# Exploring substitutions in a nanobody against a CENP-V/GFA domain

The surface this nanobody covers is a patch of strands and loops, bordered by a helix, on a CENP-V/GFA domain-containing protein from Halieaceae. Every structure and binding outcome here is computed, not measured.

Target: MSIRGQCRCGNLQLDWHCVDLSCTPRACQCDYCREHGTTWVSKSATRVEVRVHRPALHNVVRQGSGSADFHECAHCGQVLLVTATIDGVVYGALNAALLDNPAAPPARALDYAGQDAADKLARWQQNWCYPVCFAG

Starting nanobody: QVQLVESGGGLVQPGGSLRLSCVDSRSSDYYYSMNWYRQAPGKERELVAALVGIDLAYYADSVKGRFTISRDNAKNTVYLQMRDLKPEDTAVYYCNLILGRFGDYDPWGQGTQVTVSS

In silico complex, binder last:
């Protein structure tokens, strides 16, 4: 079973191999995520396959402490997922608004202000999807 | 304004190697996608390789396993290492990038000629 997602123009697409359709999206309160209204969903140990139709229009933007890569489509401007590489493994959280999951519950606000870098990385390893694989 | 300068082209025999360089003279806190394209006479420009962020690379099927794209941040340089070159690789090679989130890109430069002749 997989949940599908894509940016508006279809350049960045993903399949999320998750059987739990009720994972609660989380609204990050950092400046980037508040400005864009993004909510993130993930489940530990679930594989994500990302396909990129036009790789020249696949951008990465780093935000916050520079620990995370936001994967944007340069054509339509949407961010499909965020990733971090920790000990050689690519972890990720997915933009819930871009997933085809009508059973998704409402997003829950989270505030990680003041959390240090080590706590942040441990939380990602515990909660984010892995592995995330990219193909073009 | 972004200033990209391609270099490293030349004449090589089939099976040979070349390393192309693309120097980006800007200072930036962002990792931009840096792309290599090529254009043979009478053909459309095609994407050869893209380097996204620090280490995510994409390649055209025709060059997979033979070409490697990489970045040296200390020199603000992106490389295209070409190995096992074939006559079909003959083209002018260009680098280009997308600035920021709105799809802005540099004008195309003059490129660097790669000629593979038997």
């Amino acid at each position: 079973m997989s949940i599908r997602g894509q940016c508006r123009c279809g350049n960045l697409q993903l399949d999320w191999h998750c059987v739990d359709l009720s994972c609660t999206p989380r609204a990050c309160q950092c400046d980037y995520c508040r400005e864009h209204g993004t909510t993130w969903v993930s489940k530990s140990a679930t594989r994500v396959e990302v396909r990129v139709h036009r790789p020249a229009l696949h951008n990465v933007v780093r935000q916050g402490s520079g620990s995370a890569d936001f994967h944007e489509c340069a054509h339509c401007g949407q961010v499909l997922l965020v990733t971090a590489t920790i000990d050689g493994v690519v972890y990720g959280a997915l933009n819930a608004a871009l997933l085809d999951n009508p059973a998704a519950p409402p997003a829950r606000a989270l505030d990680y202000a003041g959390q240090d870098a080590a706590d942040k990385l441990a939380r990602w390893q515990q909660n984010w999807c892995y592995p995330v694989c990219f193909a073009g | 304004q972004v200033q990209l300068v391609e270099s490293g082209g030349g004449l090589v025999q089939p099976g040979g190697s070349l390393r192309l360089s693309c120097v980006d003279s800007r200072s930036s806190d962002y990792y931009y996608s840096m792309n290599w394209y090529r254009q043979a006479p009478g053909k459309e420009r095609e994407l050869v390789a893209a380097l996204v962020g620090i280490d995510l690379a994409y390649y055209a099927d025709s060059v997979k396993g033979r070409f490697t794209i990489s970045r040296d941040n200390a020199k603000n340089t992106v490389y295209l290492q070409m190995r096992d070159l074939k006559p079909e690789d003959t083209a002018v090679y260009y680098c280009n990038l997308i600035l920021g989130r709105f799809g802005d890109y540099d004008p195309w430069g003059q490129g660097t000629q790669v000629t593979v002749s038997s």

Numbering runs sequentially along each chain, without an antibody scheme. Each trial modifies the parent sequence, the best design so far, and is compared with it.

## Trial 1: Ile54Asp and Leu56Ile

In the binder's CDR2 loop, Ile54 rests against target Arg62 and Leu56 against target Phe134. What are these substitutions likely to do to binding?

Prediction: Likely enhance it. Asp54 forms a salt bridge with Arg62, and Ile56 keeps the Phe134 contact. Binder Tyr32 also reaches Arg62, and binder Gly103 bonds to target Ala74. Charge pairing plausibly helps, though neither substitution is tested alone. Both enter the parent sequence.

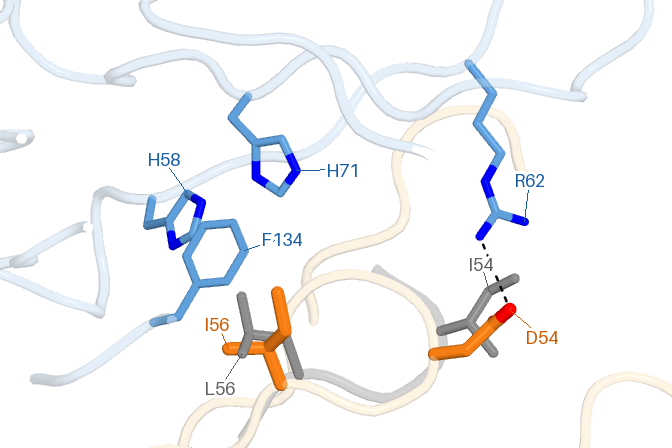
Ile54Asp and Leu56Ile near target Arg62 and Phe134, with old side chains gray, new ones orange and target residues blue. Each close-up shows one of several predicted models, with close polar atoms joined by dashes; a bond that most other predictions lack is treated as absent in the text.

## Trial 2: Ser33Asn and Leu99Ile

Ser33 in CDR1 hydrogen-bonds to target Asn59 and the backbone of target His58. Leu99 in CDR3 makes no lasting contact. Would this pair strengthen the binder's grip?

Prediction: Yes, it strengthens binding. Yet Asn33 only grazes target Ala56, His58 and Asn59, and Ile99 stays off the target, so the contacts leave the gain unexplained. Both are kept.

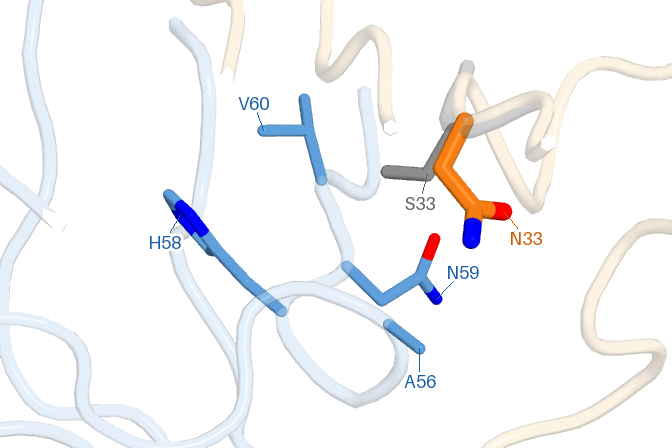
Ser33Asn beside target Ala56, His58, Asn59 and Val60.

## Trial 3: Asn35His and Gly103Leu

Asn35 in CDR1 hydrogen-bonds to the backbone of target Ala56, while Gly103 in CDR3 pairs backbones with target Ala74. Do these substitutions improve binding?

Prediction: No, they make it much worse. His35 still touches Ala56 and Leu103 meets target Leu57, but both hydrogen bonds vanish and the binder shifts. The larger side chains may not fit the original pose. The parent sequence stands.

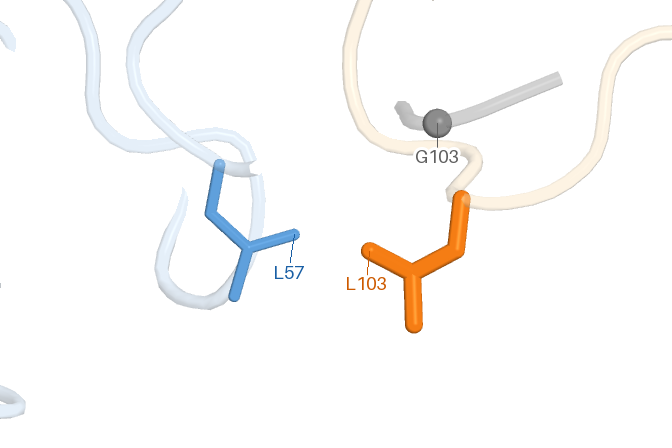
Gly103Leu near target Leu57, with the old binder laid onto the new pose.

## Trial 4: Asp29Ser, Tyr30Arg, Asp104Pro and Asp106Ser

In CDR1, Asp29 brushes target Arg62 and Tyr30 lies against target Val61. Asp104 and Asp106 in CDR3 have no stable contacts. If we introduce all four substitutions, should we expect improvement?

Prediction: Yes, improvement is expected. Arg30 keeps the Val61 contact and pairs backbones with Arg62, while the other three stay off the target. Binder Tyr32 and Asn33 gain hydrogen bonds to target Asn59 and Ala56, respectively. Better CDR1 bonding may outweigh the loss of binder Arg101's salt bridge to target Glu72. All four carry forward.

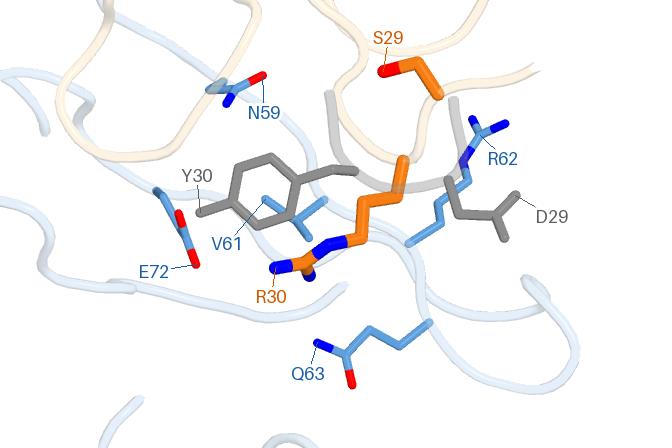
Tyr30Arg and Asp29Ser, with target Asn59, Val61, Arg62 and Glu72.

## Trial 5: Asp54Tyr and Ile56Thr

Asp54 holds the salt bridge to target Arg62, and Ile56 touches target Phe134. What is this pair likely to do to binding?

Prediction: Likely diminish it sharply. No reliable binding arrangement emerges, so new contacts cannot be read. Losing both a charge pair and hydrophobic surface could be responsible. Neither is kept.

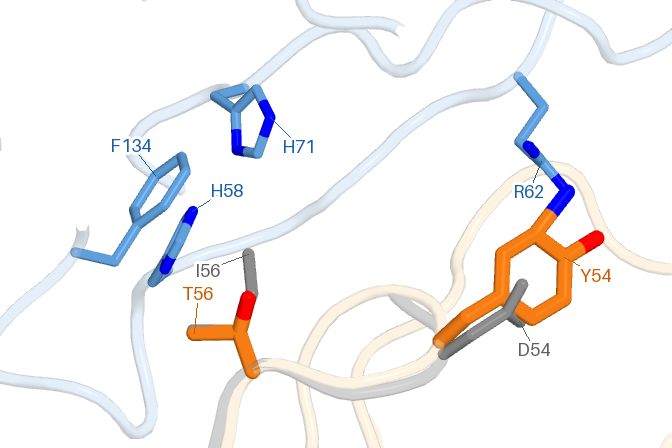
Asp54Tyr and Ile56Thr near target Arg62 and Phe134.

## Trial 6: Tyr31Asp and Asp54Glu

Tyr31 in CDR1 covers target Asn59 and Val61, while Asp54 pairs with target Arg62. Would these substitutions tighten the grip?

Prediction: No, they weaken it. Neither new residue holds a contact, and binder Arg30 and Tyr32 lose backbone hydrogen bonds. Glutamate keeps the charge but is longer, so geometry may matter, as may the missing aromatic ring. Both are dropped.

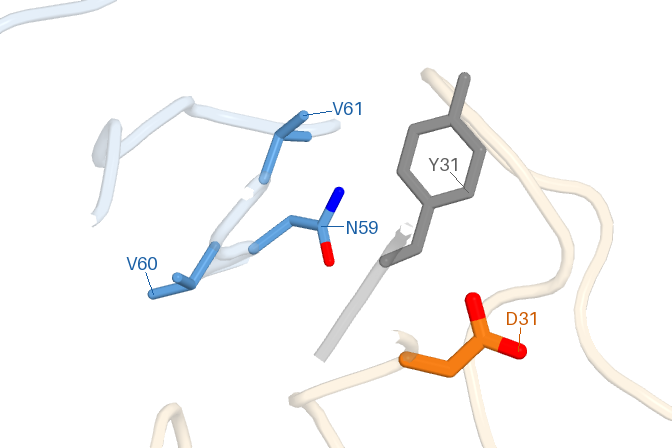
Tyr31Asp beside target Asn59, Val60 and Val61.

## Trial 7: Tyr32Met and Gly53Phe

Tyr32 bonds through its backbone to target Asn59 and Val60 and leans on target Arg62. Gly53 in CDR2 skims Val60 and Arg62. Does this pair improve binding?

Prediction: No, it makes binding far worse. Phe53 reaches Arg62, but Met32 only brushes Val60 and loses the hydrogen bonds. The added ring may crowd CDR1, or methionine may support it poorly. The parent sequence is unchanged.

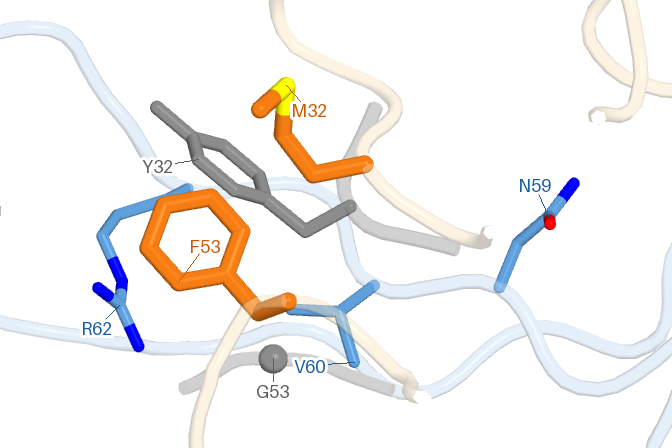
Tyr32Met and Gly53Phe with target Asn59, Val60 and Arg62.

## Trial 8: Asn33His and Arg101Lys

Asn33 now hydrogen-bonds to the backbones of target Ala56 and His58. Arg101 in CDR3 bonds to target His36 and the backbone of target Gly77. Should we expect these replacements to improve the binder?

Prediction: No, expect a steep decline. The binder has no dependable placement. Histidine is bulkier than asparagine, and lysine lacks arginine's broad hydrogen-bonding group, so either could disrupt the fit. Neither is retained.

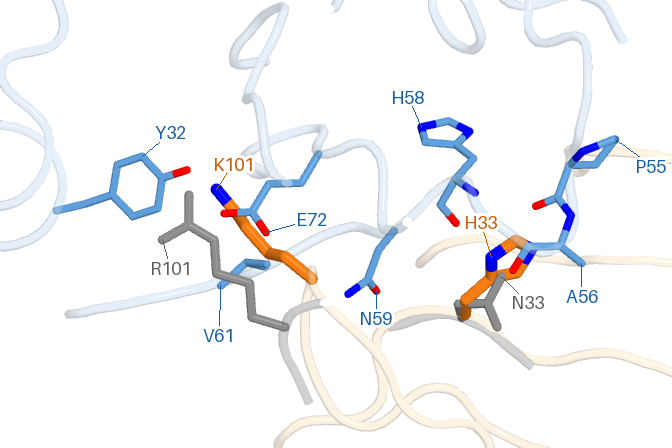
Arg101Lys and Asn33His laid onto the earlier pose, with target Ala56, His58, Asn59 and Glu72.

## Trial 9: Ser28Ile and Met34Arg

Ser28 and Met34, both in CDR1, have no persistent contact with the target. What are these substitutions likely to do to binding?

Prediction: Likely enhance it. Neither new residue engages the target, so contacts offer no explanation, though an effect on loop shape is possible. Both join the parent sequence.

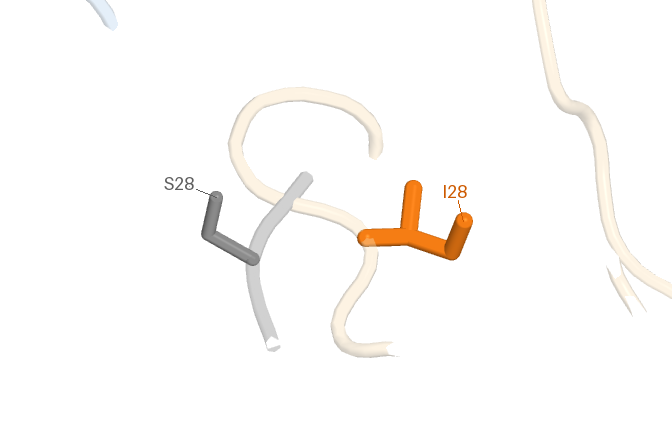
Ser28Ile, with no target residue close enough to draw.

## Trial 10: Tyr58Leu and Phe102Trp

Tyr58 in CDR2 nestles among target Val52, Pro55, His58, Ala135 and Gly136, hydrogen-bonding to the histidine. Phe102 in CDR3 covers target Cys76 and Gly77. Would this pair strengthen the grip?

Prediction: No, it weakens the grip greatly. The modelled pose is too uncertain to interpret. Leucine lacks tyrosine's ring and hydroxyl, and tryptophan may be oversized for its spot. Both are discarded.

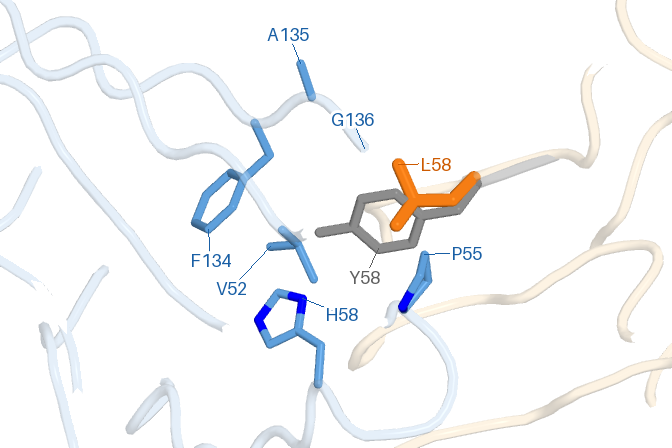
Tyr58Leu laid onto the earlier pose, among target Val52, Pro55, His58, Ala135 and Gly136.

## Trial 11: Tyr31His and Ile56Tyr

Tyr31 lies over target Asn59 and Val61, and Ile56 meets target Phe134. Do these substitutions improve binding?

Prediction: No, they make it much worse. Tyr56 keeps Phe134, reaches target Val60 and His71, and hydrogen-bonds to target Asp69 and Thr83. However, His31 only skims Val60, binder Arg30 and Tyr32 lose backbone bonds, and binder Asp55 approaches the like-charged Asp69. These costs apparently outweigh the new contacts. The parent sequence stays.

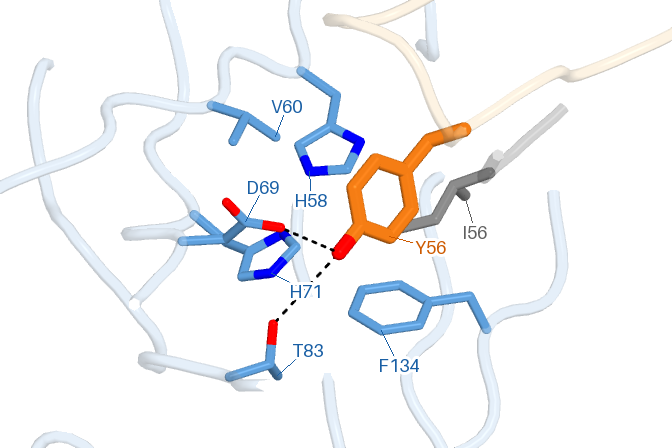
Ile56Tyr with target Val60, Asp69, His71, Thr83 and Phe134.

## Trial 12: Tyr58Trp and Phe102Ser

Tyr58 sits between target Pro55, His58 and the C-terminus, while Phe102 rests on target Cys76 and Gly77. If we introduce this pair, should we expect improvement?

Prediction: No, expect a decline. Trp58 retains only Pro55, and Ser102 just grazes the target loop from Ala74 to Gly77. Both sites seem to need a particular shape, though their effects cannot be separated. Neither carries forward.

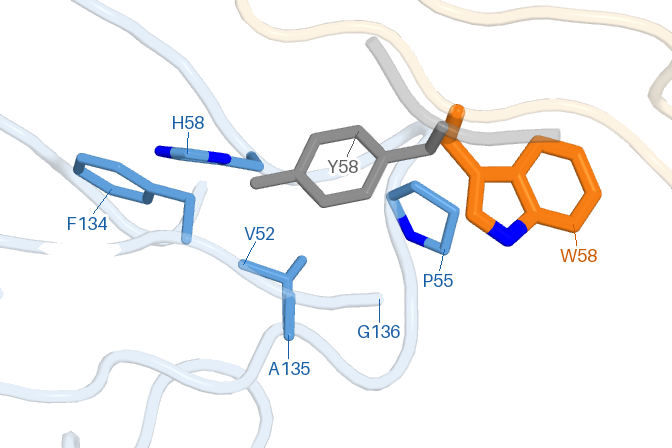
Tyr58Trp near target Val52, Pro55, His58, Ala135 and Gly136.

## Trial 13: Ile56Leu and Tyr105Asp

Ile56 touches target Phe134. Tyr105 in CDR3 lies against target Leu57 and hydrogen-bonds to the backbone of target Ala56. What is this pair likely to do to binding?

Prediction: Likely diminish it greatly. Leu56 preserves the Phe134 contact, but Asp105 disengages and CDR1 loses backbone bonds. A short, charged side chain suits Leu57 poorly, making Tyr105Asp the likelier cause. Both are set aside.

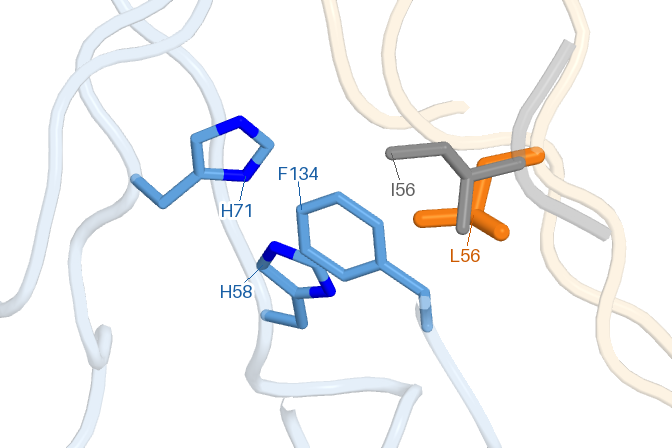
Ile56Leu beside target His58, His71 and Phe134.

## Trial 14: Arg30Lys and Asn33Thr

Arg30 pairs backbones with target Arg62 and now touches target Gln63. Asn33 bonds to the backbones of target Ala56 and His58. Would these substitutions strengthen the grip?

Prediction: No, they weaken it considerably. Lys30 touches target Val61 but loses the Arg62 bond. Thr33 keeps the His58 bond and exchanges Ala56 for bonds to target Asn59, which apparently cannot compensate. The parent sequence remains.

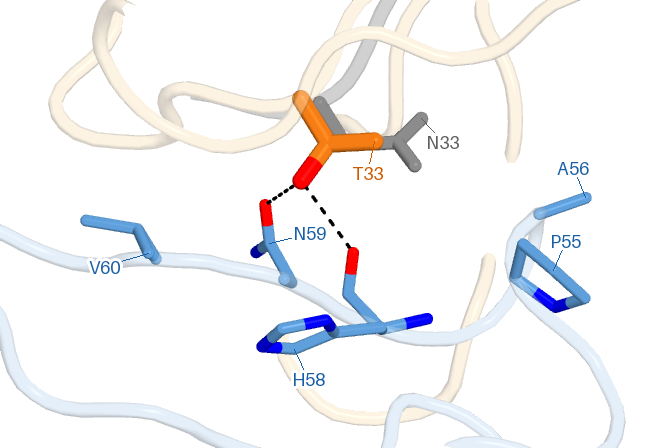
Asn33Thr with target Ala56, His58 and Asn59.

## Trial 15: Asp54Ile and Gly103Ala

Asp54 forms its salt bridge with target Arg62, and Gly103 bonds to the backbone of target Ala74. Does this pair improve binding?

Prediction: No, it makes binding far worse. Ala103 preserves its bond, but Ile54 leaves the target and binder Arg30 loses its bond to Arg62. The missing charge pair is the likelier cause, although alanine could strain CDR3. Neither is kept.

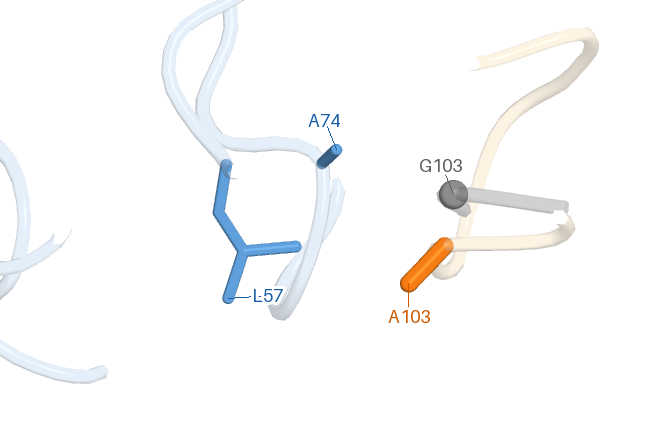
Gly103Ala near target Leu57 and Ala74.

## What this target wants from a binder

The best design combines the substitutions from trials 1, 2, 4 and 9. It is predicted to bind far better than the starting nanobody, with a confidently modelled interface.

Final nanobody: QVQLVESGGGLVQPGGSLRLSCVDSRSISRYYNRNWYRQAPGKERELVAALVGDDIAYYADSVKGRFTISRDNAKNTVYLQMRDLKPEDTAVYYCNLIIGRFGPYSPWGQGTQVTVSS

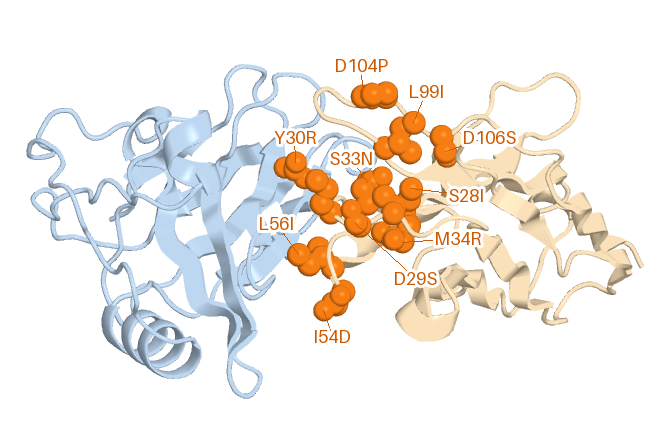
The final complex, with the target pale blue, the binder pale orange and side chains that differ from the start as orange spheres.

Because substitutions are tested in groups, individual preferences remain inferences. The predictions favor a CDR1 that follows the target from Ala56 to Gln63, with arginine at binder position 30, tyrosines at 31 and 32, and compact, polar asparagines at 33 and 35. The backbone hydrogen bond from binder Arg30 to target Arg62 disappears in many weaker variants.

In CDR2, they favor a short acidic residue at 54 facing target Arg62, an aliphatic residue at 56 against target Phe134, and tyrosine at 58 beside target Pro55 and His58. In CDR3, they favor Arg101 near target His36, Phe102 over target Cys76 and Gly77, a small Gly103 beside target Ala74, and Tyr105 against target Leu57.

The predictions argue against adding bulk at binder positions 33, 35, 53 and 103, replacing the interface tyrosines, or assuming that a like-charged substitute is equivalent. They also discourage chasing individual contacts at CDR1's expense: the salt bridge from binder Arg101 to target Glu72 returns in several variants, all predicted to bind worse.